# Shaping a nanobody against a Clostridium transglycosylase

Our target is a Clostridium transglycosylase, possibly just one domain of it: MKVYCDKCNKEFEINLLVEKVKGDVRRVYFKCPGCNTKYTSYYLNNKIEQRQLKMQKLMSNSAKLYVGSEKYLKNIEKLKNLTEENRVDMKRLKEMFGE

Our starting binder is a 123-residue nanobody: QVQLVESGGGLVQAGGSLRLSCAASESIDLFFAVGWFRQAPGPEREFVATIDIVFDNRYYRNSVKGRFTISRDNAKNTVYLQMNNMKPEDTAVYYCAAGFSLGDAYTDEFDYWGQGTQVTVSS

Structure prediction before any mutation:
Amino acid sequence: MKVYCDKCNKEFEINLLVEKVKGDVRRVYFKCPGCNTKYTSYYLNNKIEQRQLKMQKLMSNSAKLYVGSEKYLKNIEKLKNLTEENRVDMKRLKEMFGE
Amino acid sequence: QVQLVESGGGLVQAGGSLRLSCAASESIDLFFAVGWFRQAPGPEREFVATIDIVFDNRYYRNSVKGRFTISRDNAKNTVYLQMNNMKPEDTAVYYCAAGFSLGDAYTDEFDYWGQGTQVTVSS
């Protein structure tokens, strides 16, 4: 994915990098190779990553179900709840550790 | 299963405008990232635009920046690509994609893809 730097106007391919912040919190970011400006994309912790795996499994399992069936509706509801939990946690981590 | 359906493609003259729609079978808030990609004959599918659903950050391929705008309407479960000042090199099949990771907004590795809609720009 090619973007360009809003500081030096260099075009470059995004390469995501990961660094530890505190405890299990990690920062995902990329840099402009021209001016070395750092762009923070998002924050993760182990709980967020575990929910992402569960969400992927729920979506895969839901593809095998009849739309509107009781099990399908239960899976979609679980998926919505996990998505909201991760959204809240990602925003909290950005608040705590962001610029 | 969750489905993505693109619409709004067609034939347009150079300098013209089109708006593509990506309708999701579930709420857009189910995803963390939605993007538009395109494929012309020959080369691989190329990135056009993405939106991060959590923070509303938007990213554009350099050649479309200032001409194309990605947006969303949560009430309609739809993401849009407004394409203005279109050029013949914009001719391609346009695909909508969605994913459960914000990392998807920065890569080409989306989990779910639509069937595509043809856009043709004539001189």

The site has two parts. A helical face of the target offers M55, M59, L79, R87 and M90, while its strands and loops offer M1, L16, F30 and Y42. At the start, the binder's CDR1 lies on the helices, and CDR2 and CDR3 touch both parts. Numbering runs sequentially along each chain, without an antibody scheme.

Every structure and outcome here is a computed prediction; nothing was measured in an assay. At each step a script mutates the binder, and we compare the result with the best design so far, the incumbent.

## Y to H at position 106

With this CDR3 mutation, the modelled interface deteriorates. The binder's Y106 lies against target I14, L16, F30, S41 and Y42, whereas the histidine variant has no reliable pose. A smaller, more polar ring probably suits this largely hydrophobic patch less well.

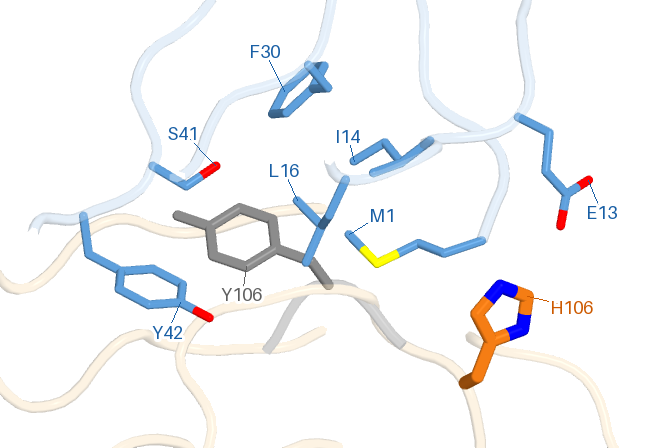
Y to H at position 106, laid onto the earlier pose, with the old side chain gray, the new one orange and target residues including L16, F30 and Y42 blue. Throughout, dashed lines are the polar contacts of just the one model drawn; the description keeps to bonds found in a majority of the models.

## D to S at position 29, L to I at 30, G to D at 103, Y to S at 106

The modelled interaction gets much weaker, with no trustworthy pose. In the incumbent, these positions meet target R87, L79 and the patch around L16. Losing the ring at 106 is a plausible cause, but four mutations share the blame.

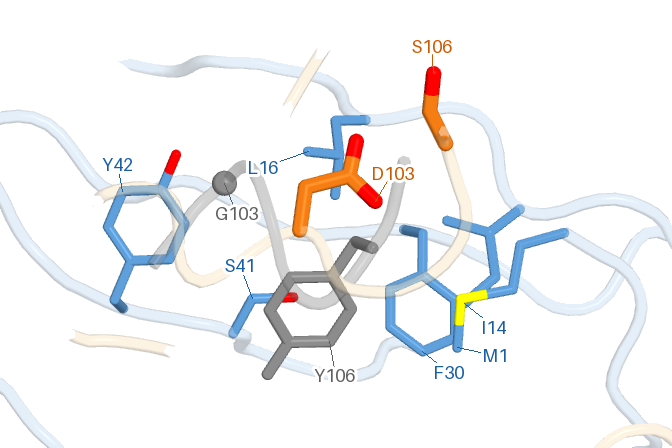
Y to S at position 106 and G to D at 103, laid onto the earlier pose near target L16 and Y42.

## G to R at position 103

This variant is predicted to bind far more tightly and becomes the incumbent. Glycine only grazes target L16 and Y42; arginine rests against L16, presumably using its long hydrocarbon stem. Elsewhere, binder F31 now reaches target M59, and binder Y59 reaches target I14.

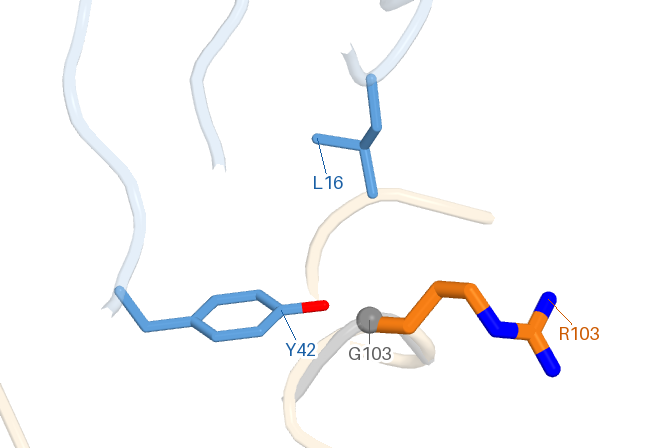
G to R at position 103, beside target L16 and Y42.

## F to Y at positions 31 and 32, L to F at 102, Y to A at 106

Here the modelled interface deteriorates sharply, and the binder cannot be placed with confidence. The original side chains cover target M59, M90 and Y42, among others. Added hydroxyls, extra bulk or the missing ring could each be responsible.

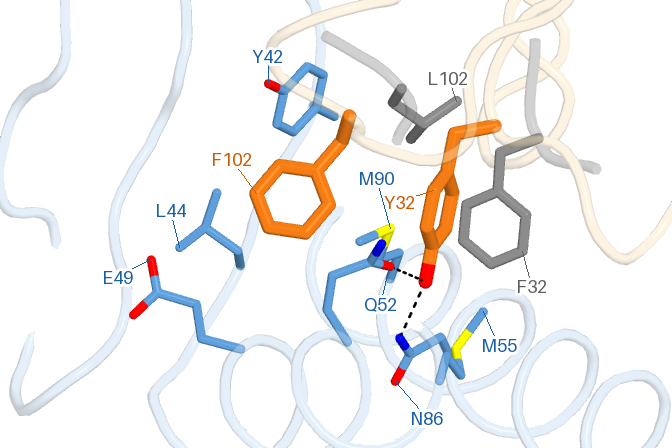
F to Y at position 32 and L to F at 102, with target Y42, M55 and M90.

## L to D at position 102

Predicted binding becomes much weaker. Aspartate sits between target Y42 and M90 just as leucine does, but burying a charge there is probably costly. The binder also loses a backbone hydrogen bond to target T83 and some packing on M59.

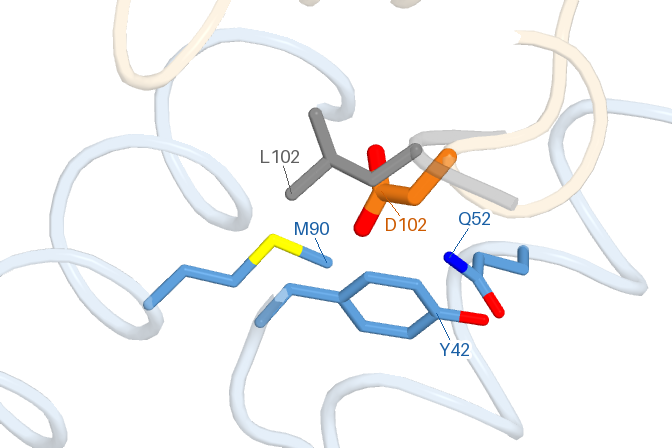
L to D at position 102, with target Y42, Q52 and M90.

## Y to P at position 59, D to F at 108

The modelled interaction gets weaker. Binder Y59, in CDR2, covers target M1, V3, I14 and F30; proline makes no lasting contact. Phenylalanine at 108 keeps target M1 and adds V3, apparently too little to compensate.

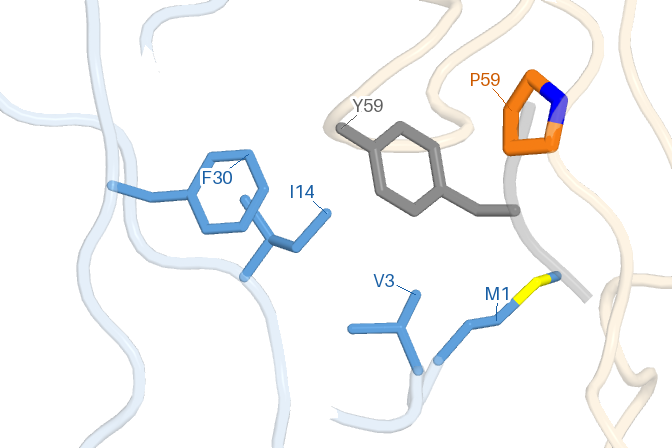
Y to P at position 59, near target M1, V3, I14 and F30.

## F to S at position 31, Y to N at 59, S to F at 101, L to Y at 102

This combination is predicted to bind far more weakly and yields no dependable pose. It removes two rings that touch the target and adds bulk where the incumbent meets target Q52, Y42 and M90. We cannot separate those effects.

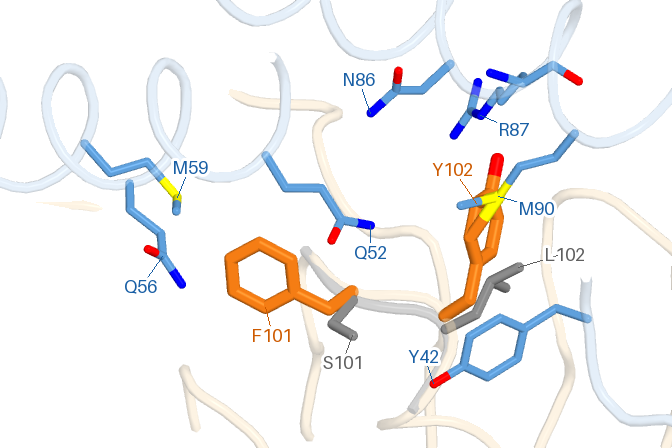
L to Y at position 102 and S to F at 101, with target Y42, Q52 and M90.

## F to D at position 55, Y to L at 106

The modelled interface deteriorates greatly, leaving the pose uncertain. Binder F55 lies against target Y42, M90, K91 and K94. Aspartate might seem a match for those lysines, but it gives up a broad nonpolar surface, and the ring at 106 goes too.

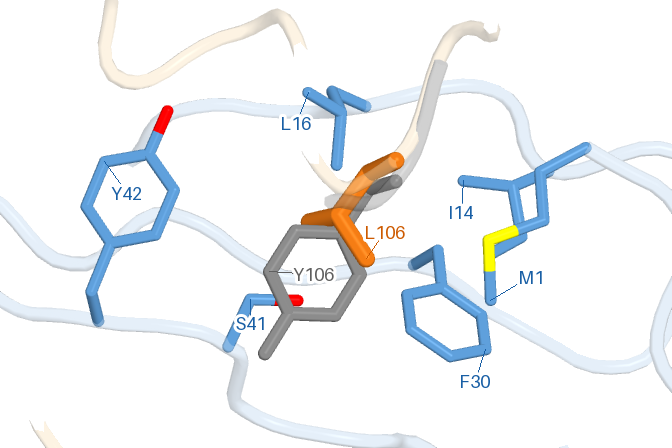
Y to L at position 106, with target L16, F30 and Y42.

## D to G at position 29, F to W at 32, N to D at 57, F to L at 100

The modelled interaction gets far weaker. Glycine keeps the backbone bond to target R87, and aspartate at 57 makes no steady contact. Tryptophan gains target M55 and R87 but leaves T83, while leucine trades M55 and L79 for Q56. The binder's backbone bond to T83 also disappears, perhaps because tryptophan crowds CDR1.

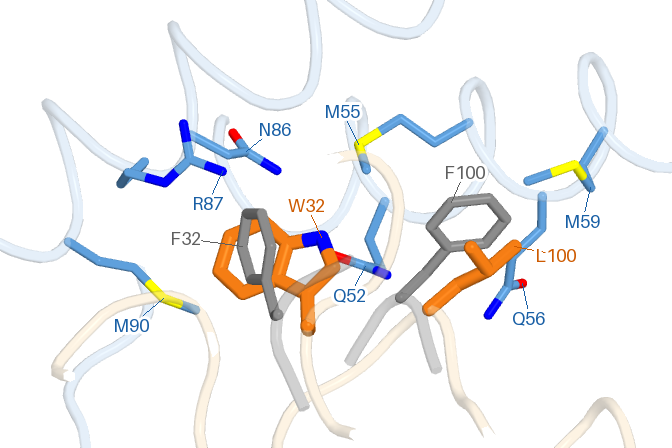
F to W at position 32 and F to L at 100, with target M55, M59 and M90.

## L to I at position 30, D to W at 108

Together these are predicted to bind more weakly. Isoleucine keeps target K80 and the bond to T83 but loses L79. Tryptophan touches only target M1, as aspartate does, so its bulk finds no new partner.

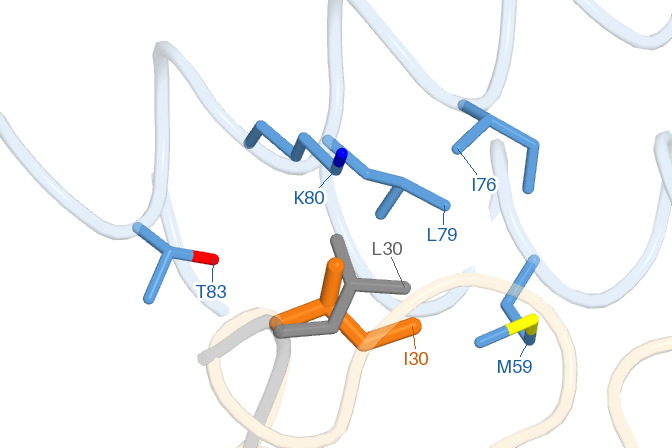
L to I at position 30, with target L79, K80 and T83.

## F to H at position 100

The modelled interface deteriorates. Histidine touches the same target residues as phenylalanine, M55, M59 and L79, but a polar ring probably gains less from such greasy neighbours. Binder V2 and F31 also slip off target M59.

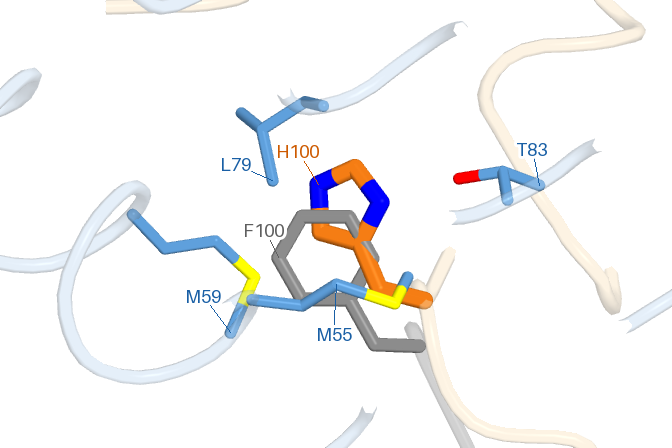
F to H at position 100, against target M55, M59 and L79.

## L to I at position 30, F to L at 32, I to T at 53, F to Y at 55

The modelled interaction gets much stronger, and all four mutations enter the incumbent. Isoleucine at 53 has no steady partner, whereas threonine hydrogen-bonds to target R87 through both backbone and side chain. Tyrosine at 55 keeps most of the old packing and adds a bond to the backbone of target M90.

In CDR1, I30 preserves leucine's contacts, L32 still touches target T83 and M90, and the backbone of F31 gains a bond to R87. The new hydrogen bonds are an attractive explanation, though no mutation is tested alone.

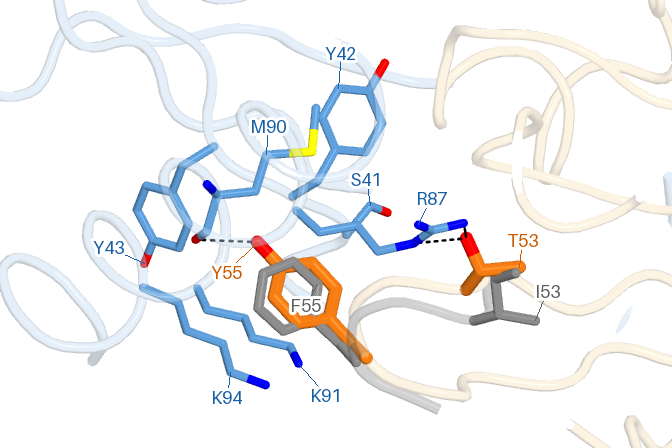
F to Y at position 55 and I to T at 53, with target Y42, R87 and M90.

## F to N at position 31

This single change is predicted to bind much more weakly. The backbone bond to target R87 survives, but the packing on M59 does not, suggesting that the nonpolar side chain matters in its own right.

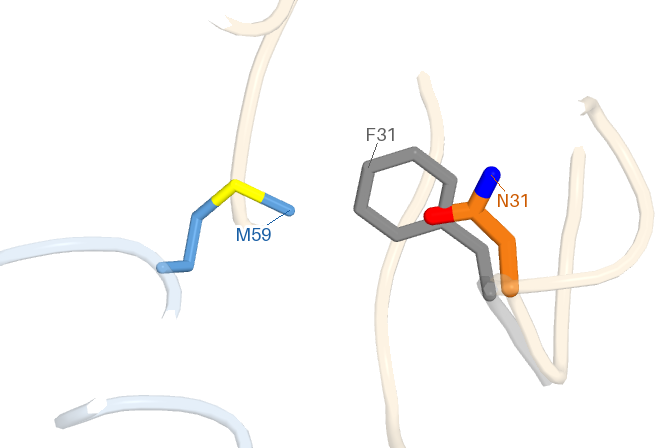
F to N at position 31, beside target M59.

## F to W at position 31, Y to W at 55, S to V at 101, L to I at 102

The modelled interface deteriorates markedly. Binder W31 and I102 keep their predecessors' contacts, and V101 settles against target Q52. But W55 loses the bond to the backbone of target M90, and binder R103 loses a backbone bond to target Y42. Either loss may contribute.

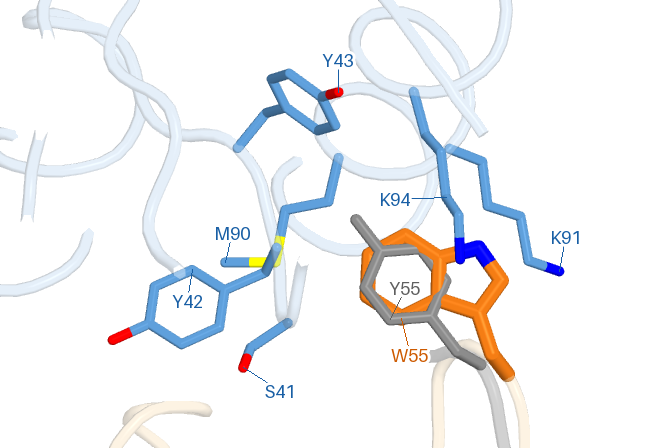
Y to W at position 55, with target Y42, M90 and K94.

## D to Y at position 29, F to Y at 100

The modelled interaction gets weaker. Tyrosine at 29 keeps the backbone bond to target R87 and adds packing there. At 100 it keeps target M55 and M59 but loses Q56 and L79, perhaps because its hydroxyl fits poorly.

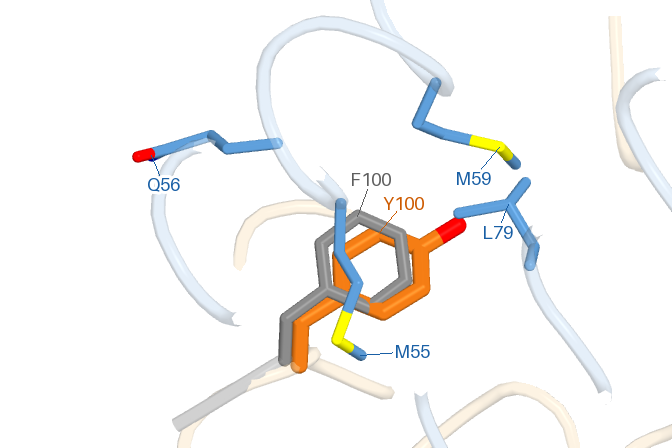
F to Y at position 100, with target M55, M59 and L79.

## F to V at position 31

Predicted binding weakens, though less than with asparagine. Valine also keeps the bond to target R87 and loses M59. Being nonpolar seems insufficient here without the reach of a ring.

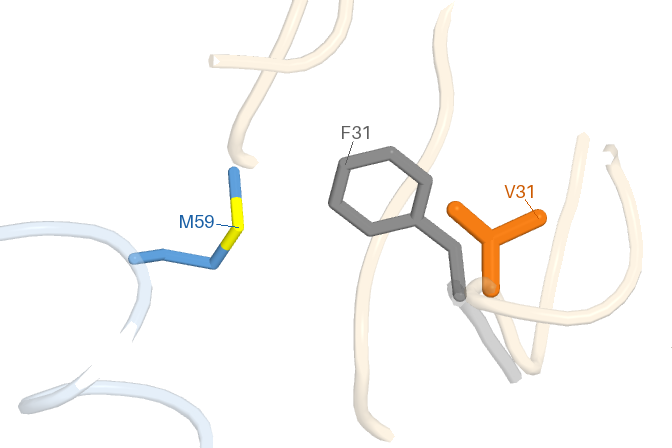
F to V at position 31, beside target M59.

## E to V at position 26, R to P at 103

This pair is predicted to bind far more weakly. Valine still touches target I76 but cannot make glutamate's hydrogen bond to Y72. Proline packs against target Y42, yet arginine's backbone bond to it is gone, possibly because proline lacks an amide hydrogen.

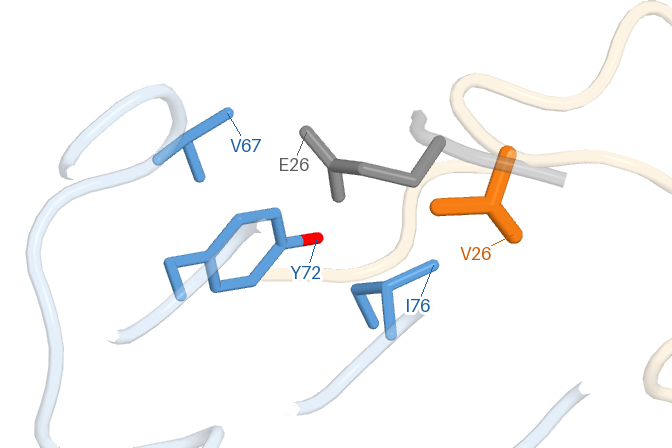
E to V at position 26, with target V67, Y72 and I76.

## F to V at position 100, L to I at 102

The modelled interface improves, and both mutations join the incumbent. Valine gives up target M55, M59 and L79, keeps Q56 and gains a backbone bond to Q52. Meanwhile binder I30 reaches target M59 and L32 reaches M55, as though CDR1 fills the vacated space. Isoleucine at 102 keeps target Y42 and M90. The credit belongs to the pair.

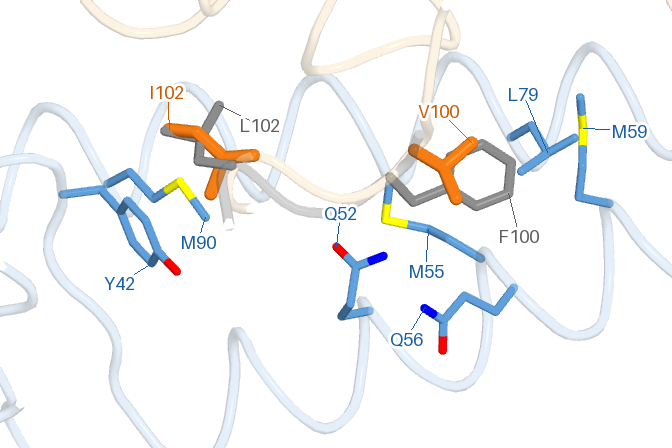
F to V at position 100 and L to I at 102, with target Y42, Q52 and M90.

## Y to F at position 55, I to L at 102

With these reversions, the modelled interaction gets weaker. Both side chains keep their packing partners, but phenylalanine cannot bond to the backbone of target M90. That suggests the hydroxyl is useful, although the change at 102 may also count.

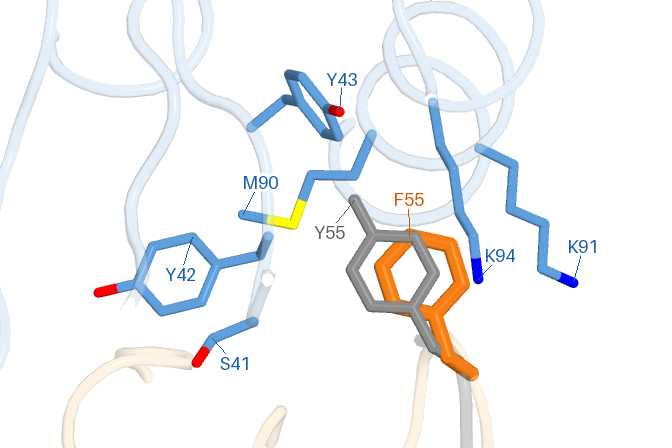
Y to F at position 55, with target Y42, M90 and K94.

## What this target wants

The best design carries I30, L32, T53, Y55, V100, I102 and R103. It has a confidently modelled interface and is predicted to bind far more tightly than the start: QVQLVESGGGLVQAGGSLRLSCAASESIDIFLAVGWFRQAPGPEREFVATIDTVYDNRYYRNSVKGRFTISRDNAKNTVYLQMNNMKPEDTAVYYCAAGVSIRDAYTDEFDYWGQGTQVTVSS

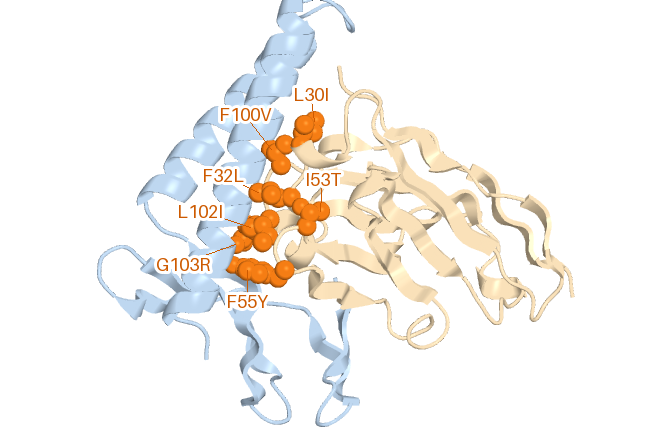
The final complex, with the target pale blue, the binder pale orange and the changed side chains as orange spheres.

The predictions favor nonpolar cover for the target's methionines: binder F31 on M59, and an aliphatic residue at 102 between M90 and Y42. On the strands and loops, they favor arginine over glycine at 103 and tyrosine at 106, and probably at 59.

They also favor hydrogen bonds around that packing, from binder T53 to target R87, Y55 to the M90 backbone, and E26 to Y72, though this evidence comes from combined mutations. The same caution applies to the aliphatic residues at 30, 32 and 100.

They disfavor a charge at 102, histidine at 100 or 106, and small side chains at 31. Bulk alone appears to be no remedy: every variant that adds a tryptophan is predicted to bind more weakly.